Engineer: This site mixes greasy and aromatic side chains with acids, amides and a lysine, so a binder has to cover nonpolar surface without stranding polar groups. The target is a DUF3892 domain-containing protein from Curtobacterium, possibly just one domain of it, and the binder is a nanobody.

Target: MSIRITHIRLSNGVRDHEHITHVRWTNRENGATDSSTVATVVDWIDDKNGKAYVGTGTNQVPVGVVRPQGGSAYLRSYADGQWNNNLLSLDTF

Starting nanobody: EVQLVESGGGLVQPGGSLRLSCAASGRTSSIGLMGWYRQAPGKGRELVAGITSSGTITGYADSVKGRFTISRDNAKNTLYLQMNSLRPEDTAVYYCAFADFPFGGLREEDFDYWGQGTLVTVSS

Predicted complex (target, then binder):
């Protein structure tokens, strides 16, 4: 079961990963589209082994959870053993 | 846990209407996906309709499109199925199902909680 994240919502307009509060997503199997809080997506990845992606086709990159020692968990794309910034390139909503 | 109770089933003539309700209680704050399933005698359980907690309708079975409408009342934690133009082949036990997350694909395995069912009989 997987989703594609297509848009991000930023707190205070600050474009970094820790300020992403919500994501808009599409279910890749049935095409349903909705939005959810980052916490809901994190819990889904943890509890149901949910799979989230950004991008399409050969440019598709998995999204994982970063758990900093002094803050809340947040989402970030992850490829080839390294975190990257593909979520920050998405349109806002 | 979440507990689900269906109601509104009964005997109805072909062409008639029924409205099913599914009341949710317990820890309902994380419910993200809701659906109606039905099981006719001697058959497997099949999807009828799905809806997210935000109200986005995720699908209808082809056999019920145009006749059935799924909806919900957020204030009452209640899921509804309005069934119009009922046919004998709609005779089944109808189940509501809820899932903790909205990301599922409307398969039985995507749902975490199930009601006990309400019988709908469509017969003259």

How do they meet?

Analyst: Every structure and change in binding here is a prediction, not a measurement. Numbering runs sequentially along each chain.

In the binder's CDR3, Phe101 lies against the target's helical Asp43, Trp44, Asp47 and Lys48, while Pro102 rests on the target's Trp25. Binder Phe103 sits where strands meet helix, among target Ile3, Trp25, Ser36, Thr40, Val41 and Trp44. The backbones of Phe103 and Gly104 hydrogen-bond to target Asn27, and binder Asp112 forms a salt bridge with Lys48. From CDR2, Thr52 and Ser54 hydrogen-bond to target Asp34, and Thr58 touches target Ala32.

Engineer: The first round changes the binder with F103I. What happens?

Analyst: It is predicted to bind far more weakly than the starting design. The model cannot place the complex with confidence, so there are no new contacts to read. Isoleucine is hydrophobic, but it is shorter and branches next to the backbone, so it may not span the pocket between the target's Trp25 and Trp44.

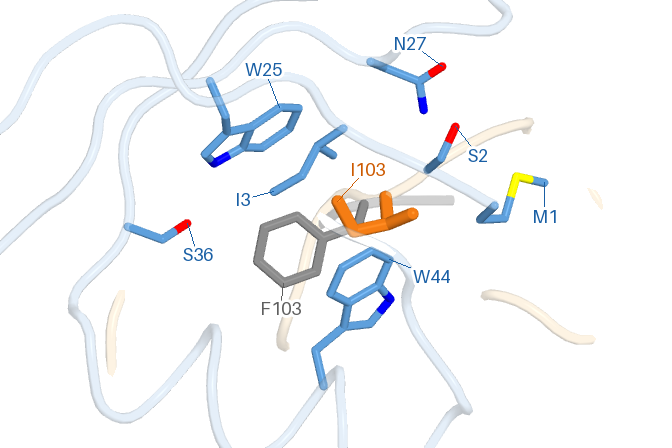
Close-up of F103I near target Ile3, Trp25 and Trp44, with the old side chain gray, the new one orange and target residues blue. These views use one predicted model apiece and draw its polar contacts as dashes; the text goes by what most predictions agree on, which may be fewer bonds.

Engineer: What about F101L?

Analyst: It underperforms badly in silico, with no dependable binding mode. Phenylalanine offers a flat face to the target's Trp44 and the hydrocarbon stem of Lys48, and leucine probably covers that stretch of helix less well.

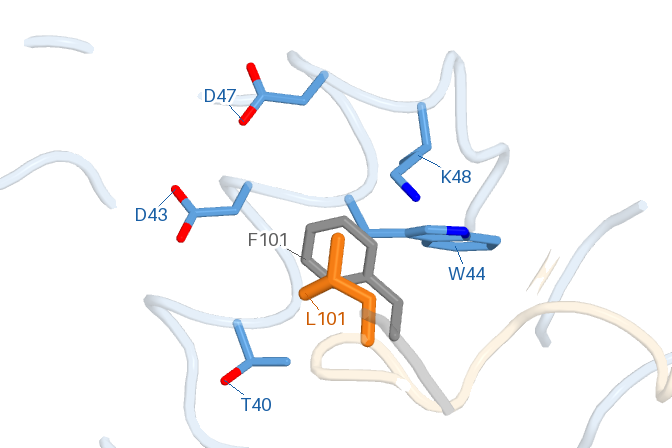
F101L beside target Asp43, Trp44, Asp47 and Lys48.

Engineer: How does F103M fare?

Analyst: The mutation is predicted to be neutral, so the starting design remains the running best. Methionine keeps the packing against target Ile3, Trp25, Thr40, Val41 and Trp44 and the backbone bond to Asn27, but loses Ser36. Elsewhere, binder Ser53 replaces Thr52 in bonding to target Asp34, and binder Phe101 reaches target Thr40. A long, flexible, nonpolar chain can apparently stand in for the ring.

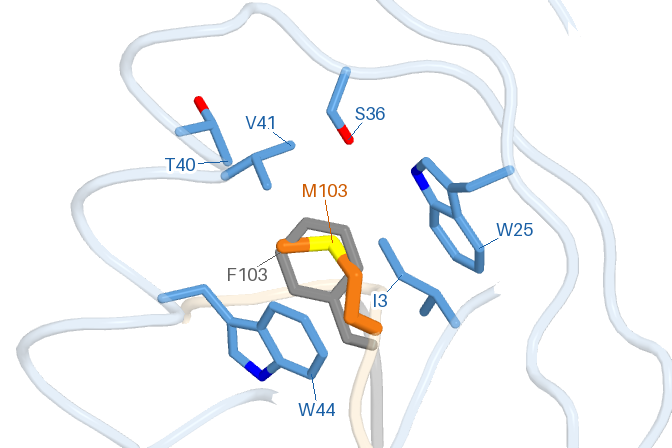
F103M among target Ile3, Trp25, Val41 and Trp44.

Engineer: And F101I?

Analyst: That variant is much less likely to bind, by the model, and its placement is uncertain. Like leucine, isoleucine preserves hydrophobicity while giving up the ring, which suggests that greasiness alone is not enough against the target's helix.

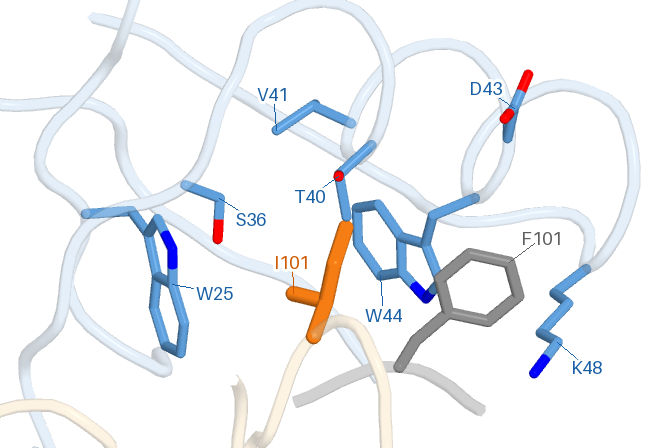
F101I with target Asp43, Trp44 and Lys48.

Engineer: What does F101Y do?

Analyst: It is predicted to bind more tightly and becomes the running best. Tyr101 keeps the packing on target Asp43, Trp44, Asp47 and Lys48 and adds a hydrogen bond to Asp47. The likely benefit is that the same ring now carries a hydroxyl suited to a nearby carboxylate. Binder Asp110 also comes close to target Glu29, a potentially repulsive pairing that does not cancel the gain.

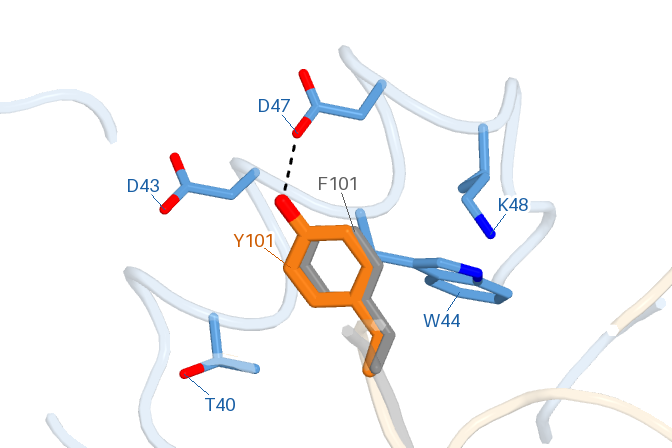
F101Y alongside target Trp44, Asp47 and Lys48.

Engineer: With Tyr101 carried forward, what about F103R?

Analyst: It is predicted to destabilize the complex severely, and no trustworthy arrangement emerges. Arginine is long and flexible like methionine, but it ends in a charge. Burying that among the target's Ile3, Val41 and tryptophans would mean shedding water with little compensation.

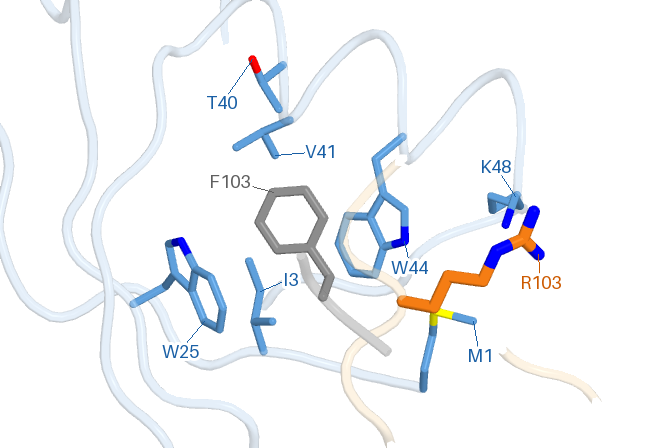
F103R laid onto the earlier design's pose, near target Ile3, Trp25, Val41 and Trp44.

Engineer: How does Y101S compare with the running best?

Analyst: It is predicted to bind much more weakly, and the model settles on no clear pose. Serine retains a hydroxyl, but presumably has neither the reach to bring it to target Asp47 nor the surface to cover Trp44.

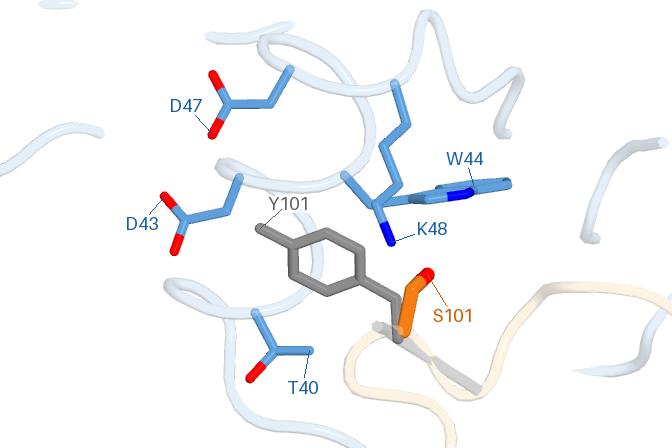
Y101S beside target Trp44 and Asp47.

Engineer: What is the result for F103Y?

Analyst: The mutation is predicted to be strongly deleterious, leaving the docking unresolved. The hydroxyl that helps at binder position 101 meets different surroundings here. In this largely nonpolar pocket it may lack room, a hydrogen-bonding partner, or both.

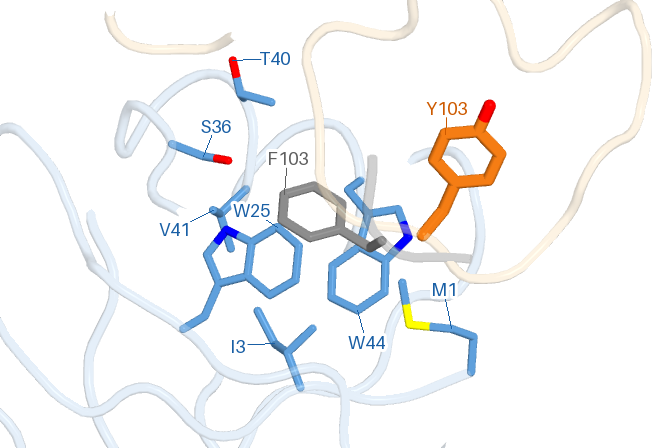
F103Y among target Ile3, Trp25, Val41 and Trp44.

Engineer: And F103L?

Analyst: By the model, this variant is far less likely to bind, and it finds no reliable fit. Leucine and isoleucine both fare poorly where methionine holds level. I infer that the pocket between the target's Trp25 and Trp44 selects for shape, accepting a flat ring or a slender chain more readily than a short, forked one.

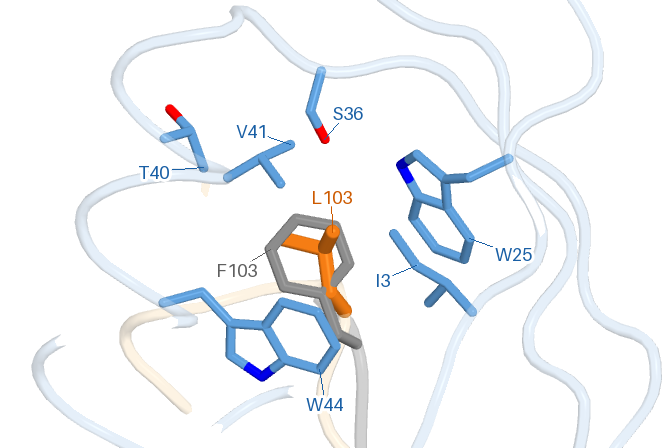
F103L with target Trp25, Thr40, Val41 and Trp44.

Engineer: What happens with Y101W?

Analyst: It underperforms the running best by a wide margin in silico, without a credible pose. Tryptophan is aromatic, but its fused rings may be too broad for the space along the target's helix, and it lacks the hydroxyl that tyrosine offers Asp47.

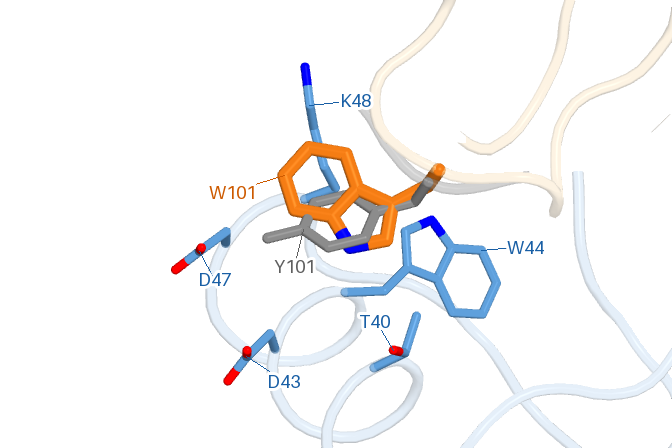
Y101W near target Asp43, Trp44, Asp47 and Lys48.

Engineer: Further along CDR3, how does G104D do?

Analyst: It is predicted to destabilize the complex greatly. Binder Gly104 bonds to target Asn27 through its backbone, and the variant's contacts cannot be assigned with confidence. Glycine permits tight turns and close approach, so an aspartate could distort the loop or crowd the target, though its charge may also matter.

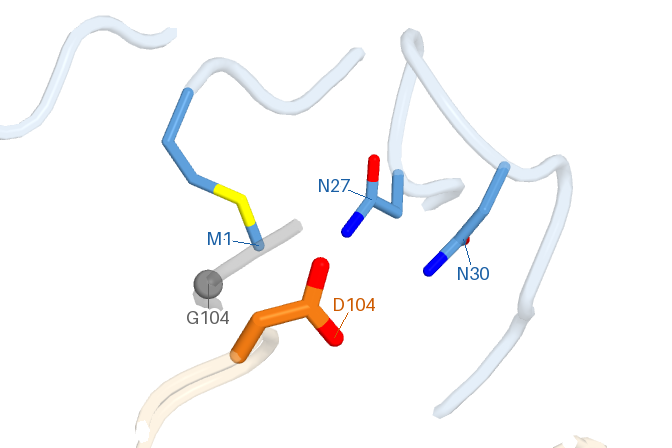
G104D near target Met1, Asn27 and Asn30.

Engineer: And its neighbour, G105R?

Analyst: Much weaker binding is predicted, with no well-defined complex. Binder Gly105 only grazes target Met1, Asn27, Glu29 and Asn30, so lost contacts hardly explain it. Arginine could in principle pair with Glu29, but the loop may need glycine's small size or flexibility.

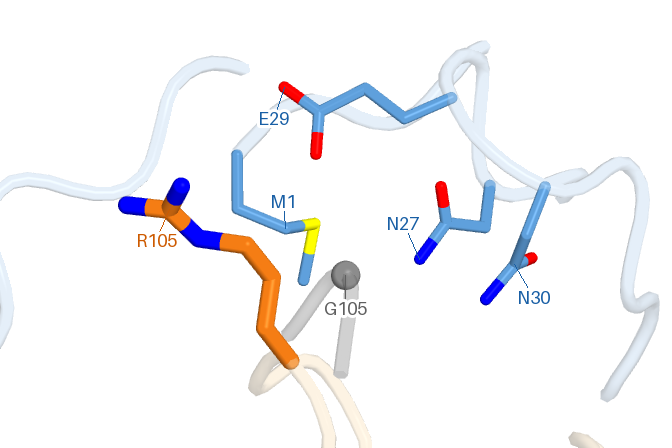
G105R beside target Met1, Asn27, Glu29 and Asn30.

Engineer: What about P102A?

Analyst: It is predicted to be highly deleterious. Proline rests against the target's Trp25, whereas alanine only brushes it. Binder Thr58 also leaves target Ala32, and binder Asp110 moves away from Glu29. Poorer coverage of the tryptophan is a plausible cause, although removing proline also loosens the backbone.

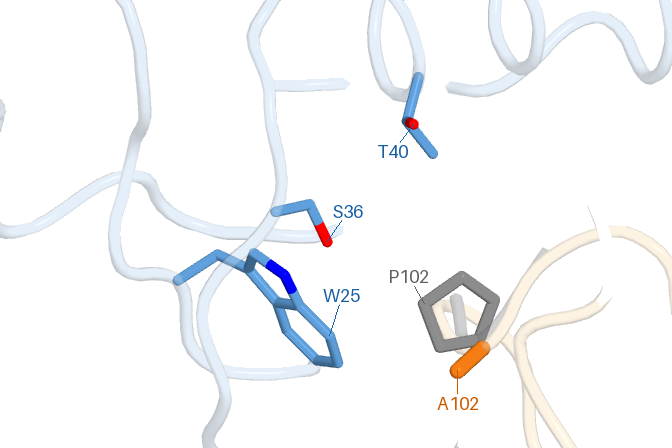
P102A with target Trp25, Ser36 and Thr40.

Engineer: Over in CDR2, what does S54Y do?

Analyst: It underperforms the running best in silico. Serine's hydrogen bond to target Asp34 gives way to simple packing by tyrosine. The Thr58 contact with target Ala32 and the Gly104 bond to target Asn27 disappear too, as does the closeness of Asp110 to target Glu29. The bulky ring may nudge the binder out of position.

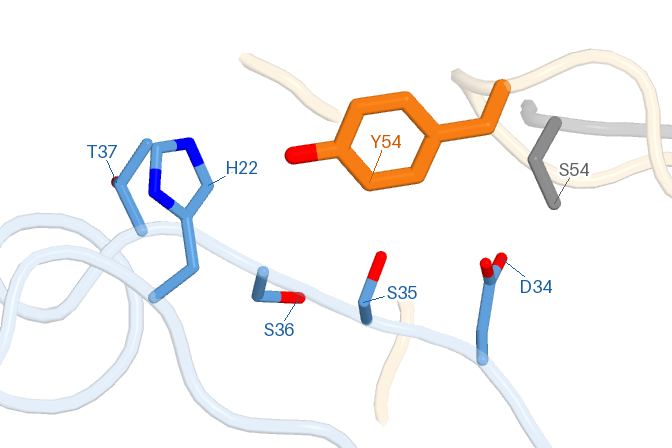
S54Y near target Asp34, Ser35 and Ser36.

Engineer: Back in CDR3, how about D110N?

Analyst: This variant is predicted to bind more weakly. Binder Asp110 sits near the like-charged Glu29 of the target but also packs against Met1, while asparagine makes no lasting contact with the target. Binder Thr58 and Gly104 also lose their holds on Ala32 and Asn27. Those losses appear to outweigh any relief from repulsion.

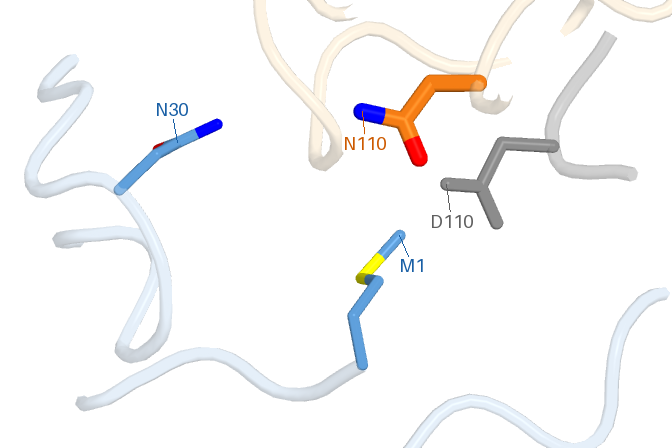
D110N beside target Met1 and Asn30.

Engineer: And S54D?

Analyst: It is less likely to bind, by the model. Aspartate still touches target Asp34, but puts a negative charge beside it in place of a hydrogen-bond donor. Binder Thr52 loses its own bond to Asp34, and the Thr58 and Gly104 contacts with target Ala32 and Asn27 go as well. Repulsion probably contributes, though tyrosine disturbs some of the same contacts without a charge.

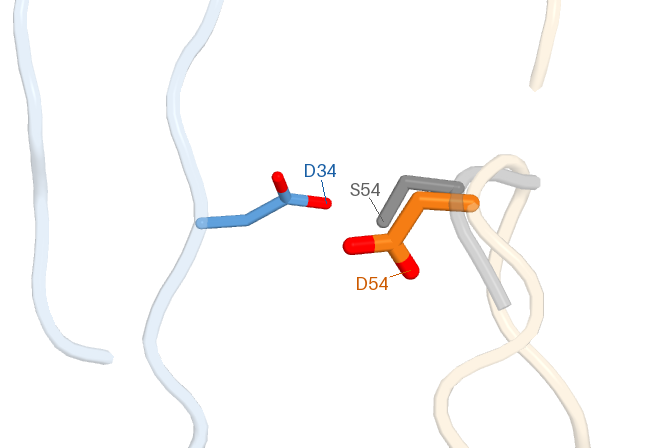
S54D next to target Asp34.

Engineer: What comes of Y101H?

Analyst: A large destabilization of the complex is predicted, and the binder's position is left in doubt. Histidine has a ring and can donate a hydrogen bond, but it is smaller and more polar than tyrosine. It may neither cover target Trp44 well nor reach Asp47.

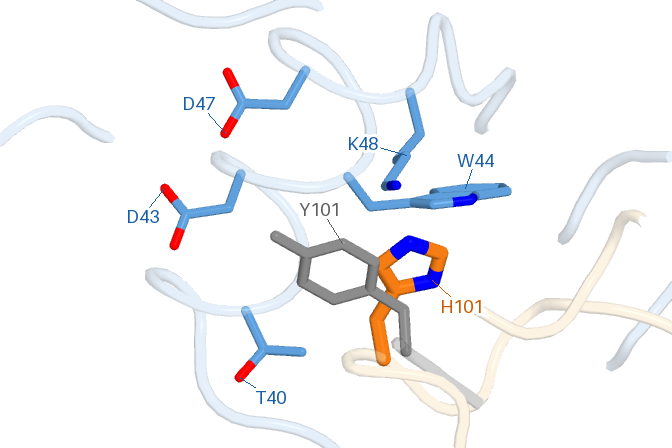
Y101H alongside target Trp44, Asp47 and Lys48.

Engineer: And Y101G?

Analyst: It falls far behind in silico, underperforming with no convincing pose. Glycine removes the side chain that packs along the target's helix and bonds to Asp47. Taken together, the mutations at binder position 101 point to a need for a single six-membered aromatic ring.

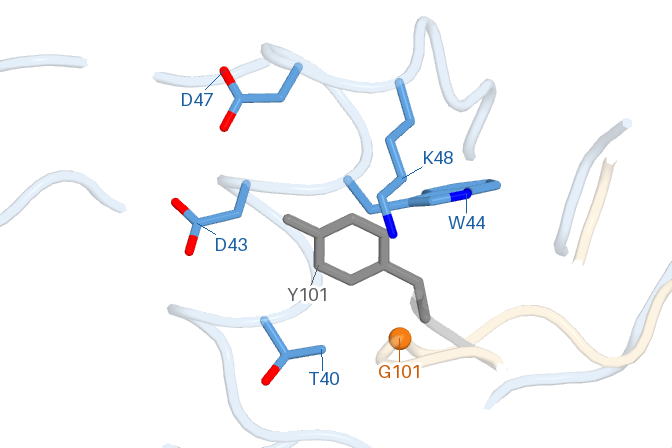
Y101G with target Asp43, Trp44, Asp47 and Lys48.

Engineer: How does P102Y fare?

Analyst: It is predicted to bind far more tightly and becomes the running best. Tyr102 packs on the target's Trp25, as proline does, and the backbone of binder Gly104 gains a hydrogen bond to target Asn30. Meanwhile, CDR2 loses the Thr52 and Ser54 bonds to target Asp34 and the Thr58 contact with Ala32.

The contacts alone do not explain so large a gain. A broader ring may cover Trp25 better, which would fit alanine's poor showing, and proline's rigidity is evidently not required.

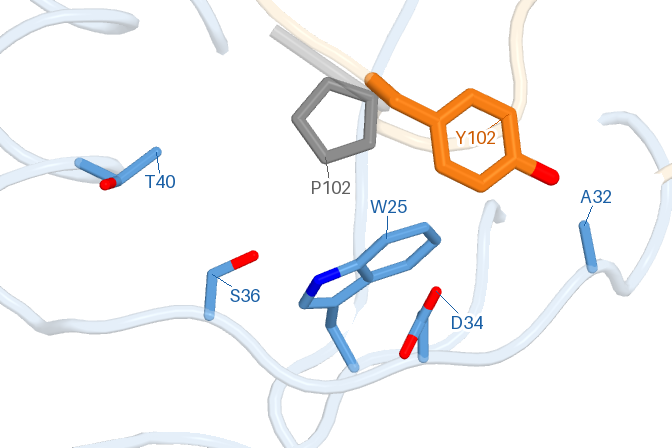
P102Y near target Trp25, Ala32, Asp34 and Ser36.

Engineer: Which design is best overall?

Analyst: The one carrying F101Y and P102Y. It is predicted to bind much more tightly than the starting design, with a confidently modelled interface.

Final nanobody: EVQLVESGGGLVQPGGSLRLSCAASGRTSSIGLMGWYRQAPGKGRELVAGITSSGTITGYADSVKGRFTISRDNAKNTLYLQMNSLRPEDTAVYYCAFADYYFGGLREEDFDYWGQGTLVTVSS

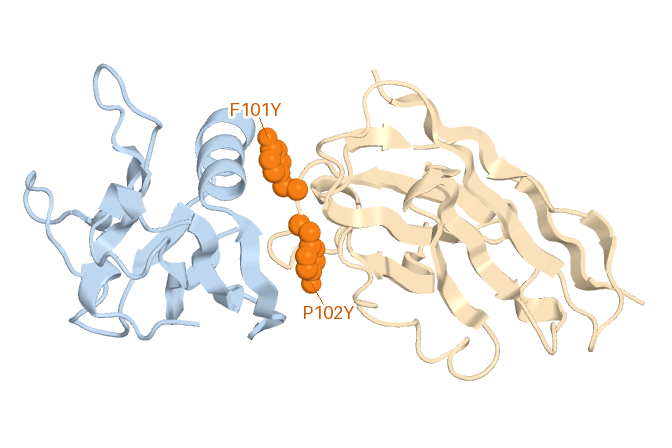
The whole final complex, with the target pale blue, the binder pale orange and the side chains changed by F101Y and P102Y as orange spheres.

Engineer: So what does this target want from a binder?

Analyst: The predictions favor an interface carried by three consecutive aromatic residues in CDR3. At binder position 101, they favor tyrosine, whose ring lies along the target's helix at Trp44 and Lys48 while it hydrogen-bonds to Asp47. At 102, they favor tyrosine against target Trp25. At 103, they favor phenylalanine in the nonpolar pocket, with methionine about equal when tested in the starting design.

Around that core, they favor keeping the binder's glycines at 104 and 105, backbone bonds to target Asn27 and Asn30, and Asp110 despite its acidic neighbour. Binder Asp112 retains its salt bridge to target Lys48, though no mutation tests its worth. The CDR2 bonds to target Asp34 look dispensable once Tyr102 is present.

The things to avoid, by these predictions, are branched aliphatic side chains at binder positions 101 and 103, small residues or differently sized rings at 101, and a hydroxyl or charge at 103. The same goes for alanine at 102, charged replacements for the glycines, and a bulky or acidic residue at 54.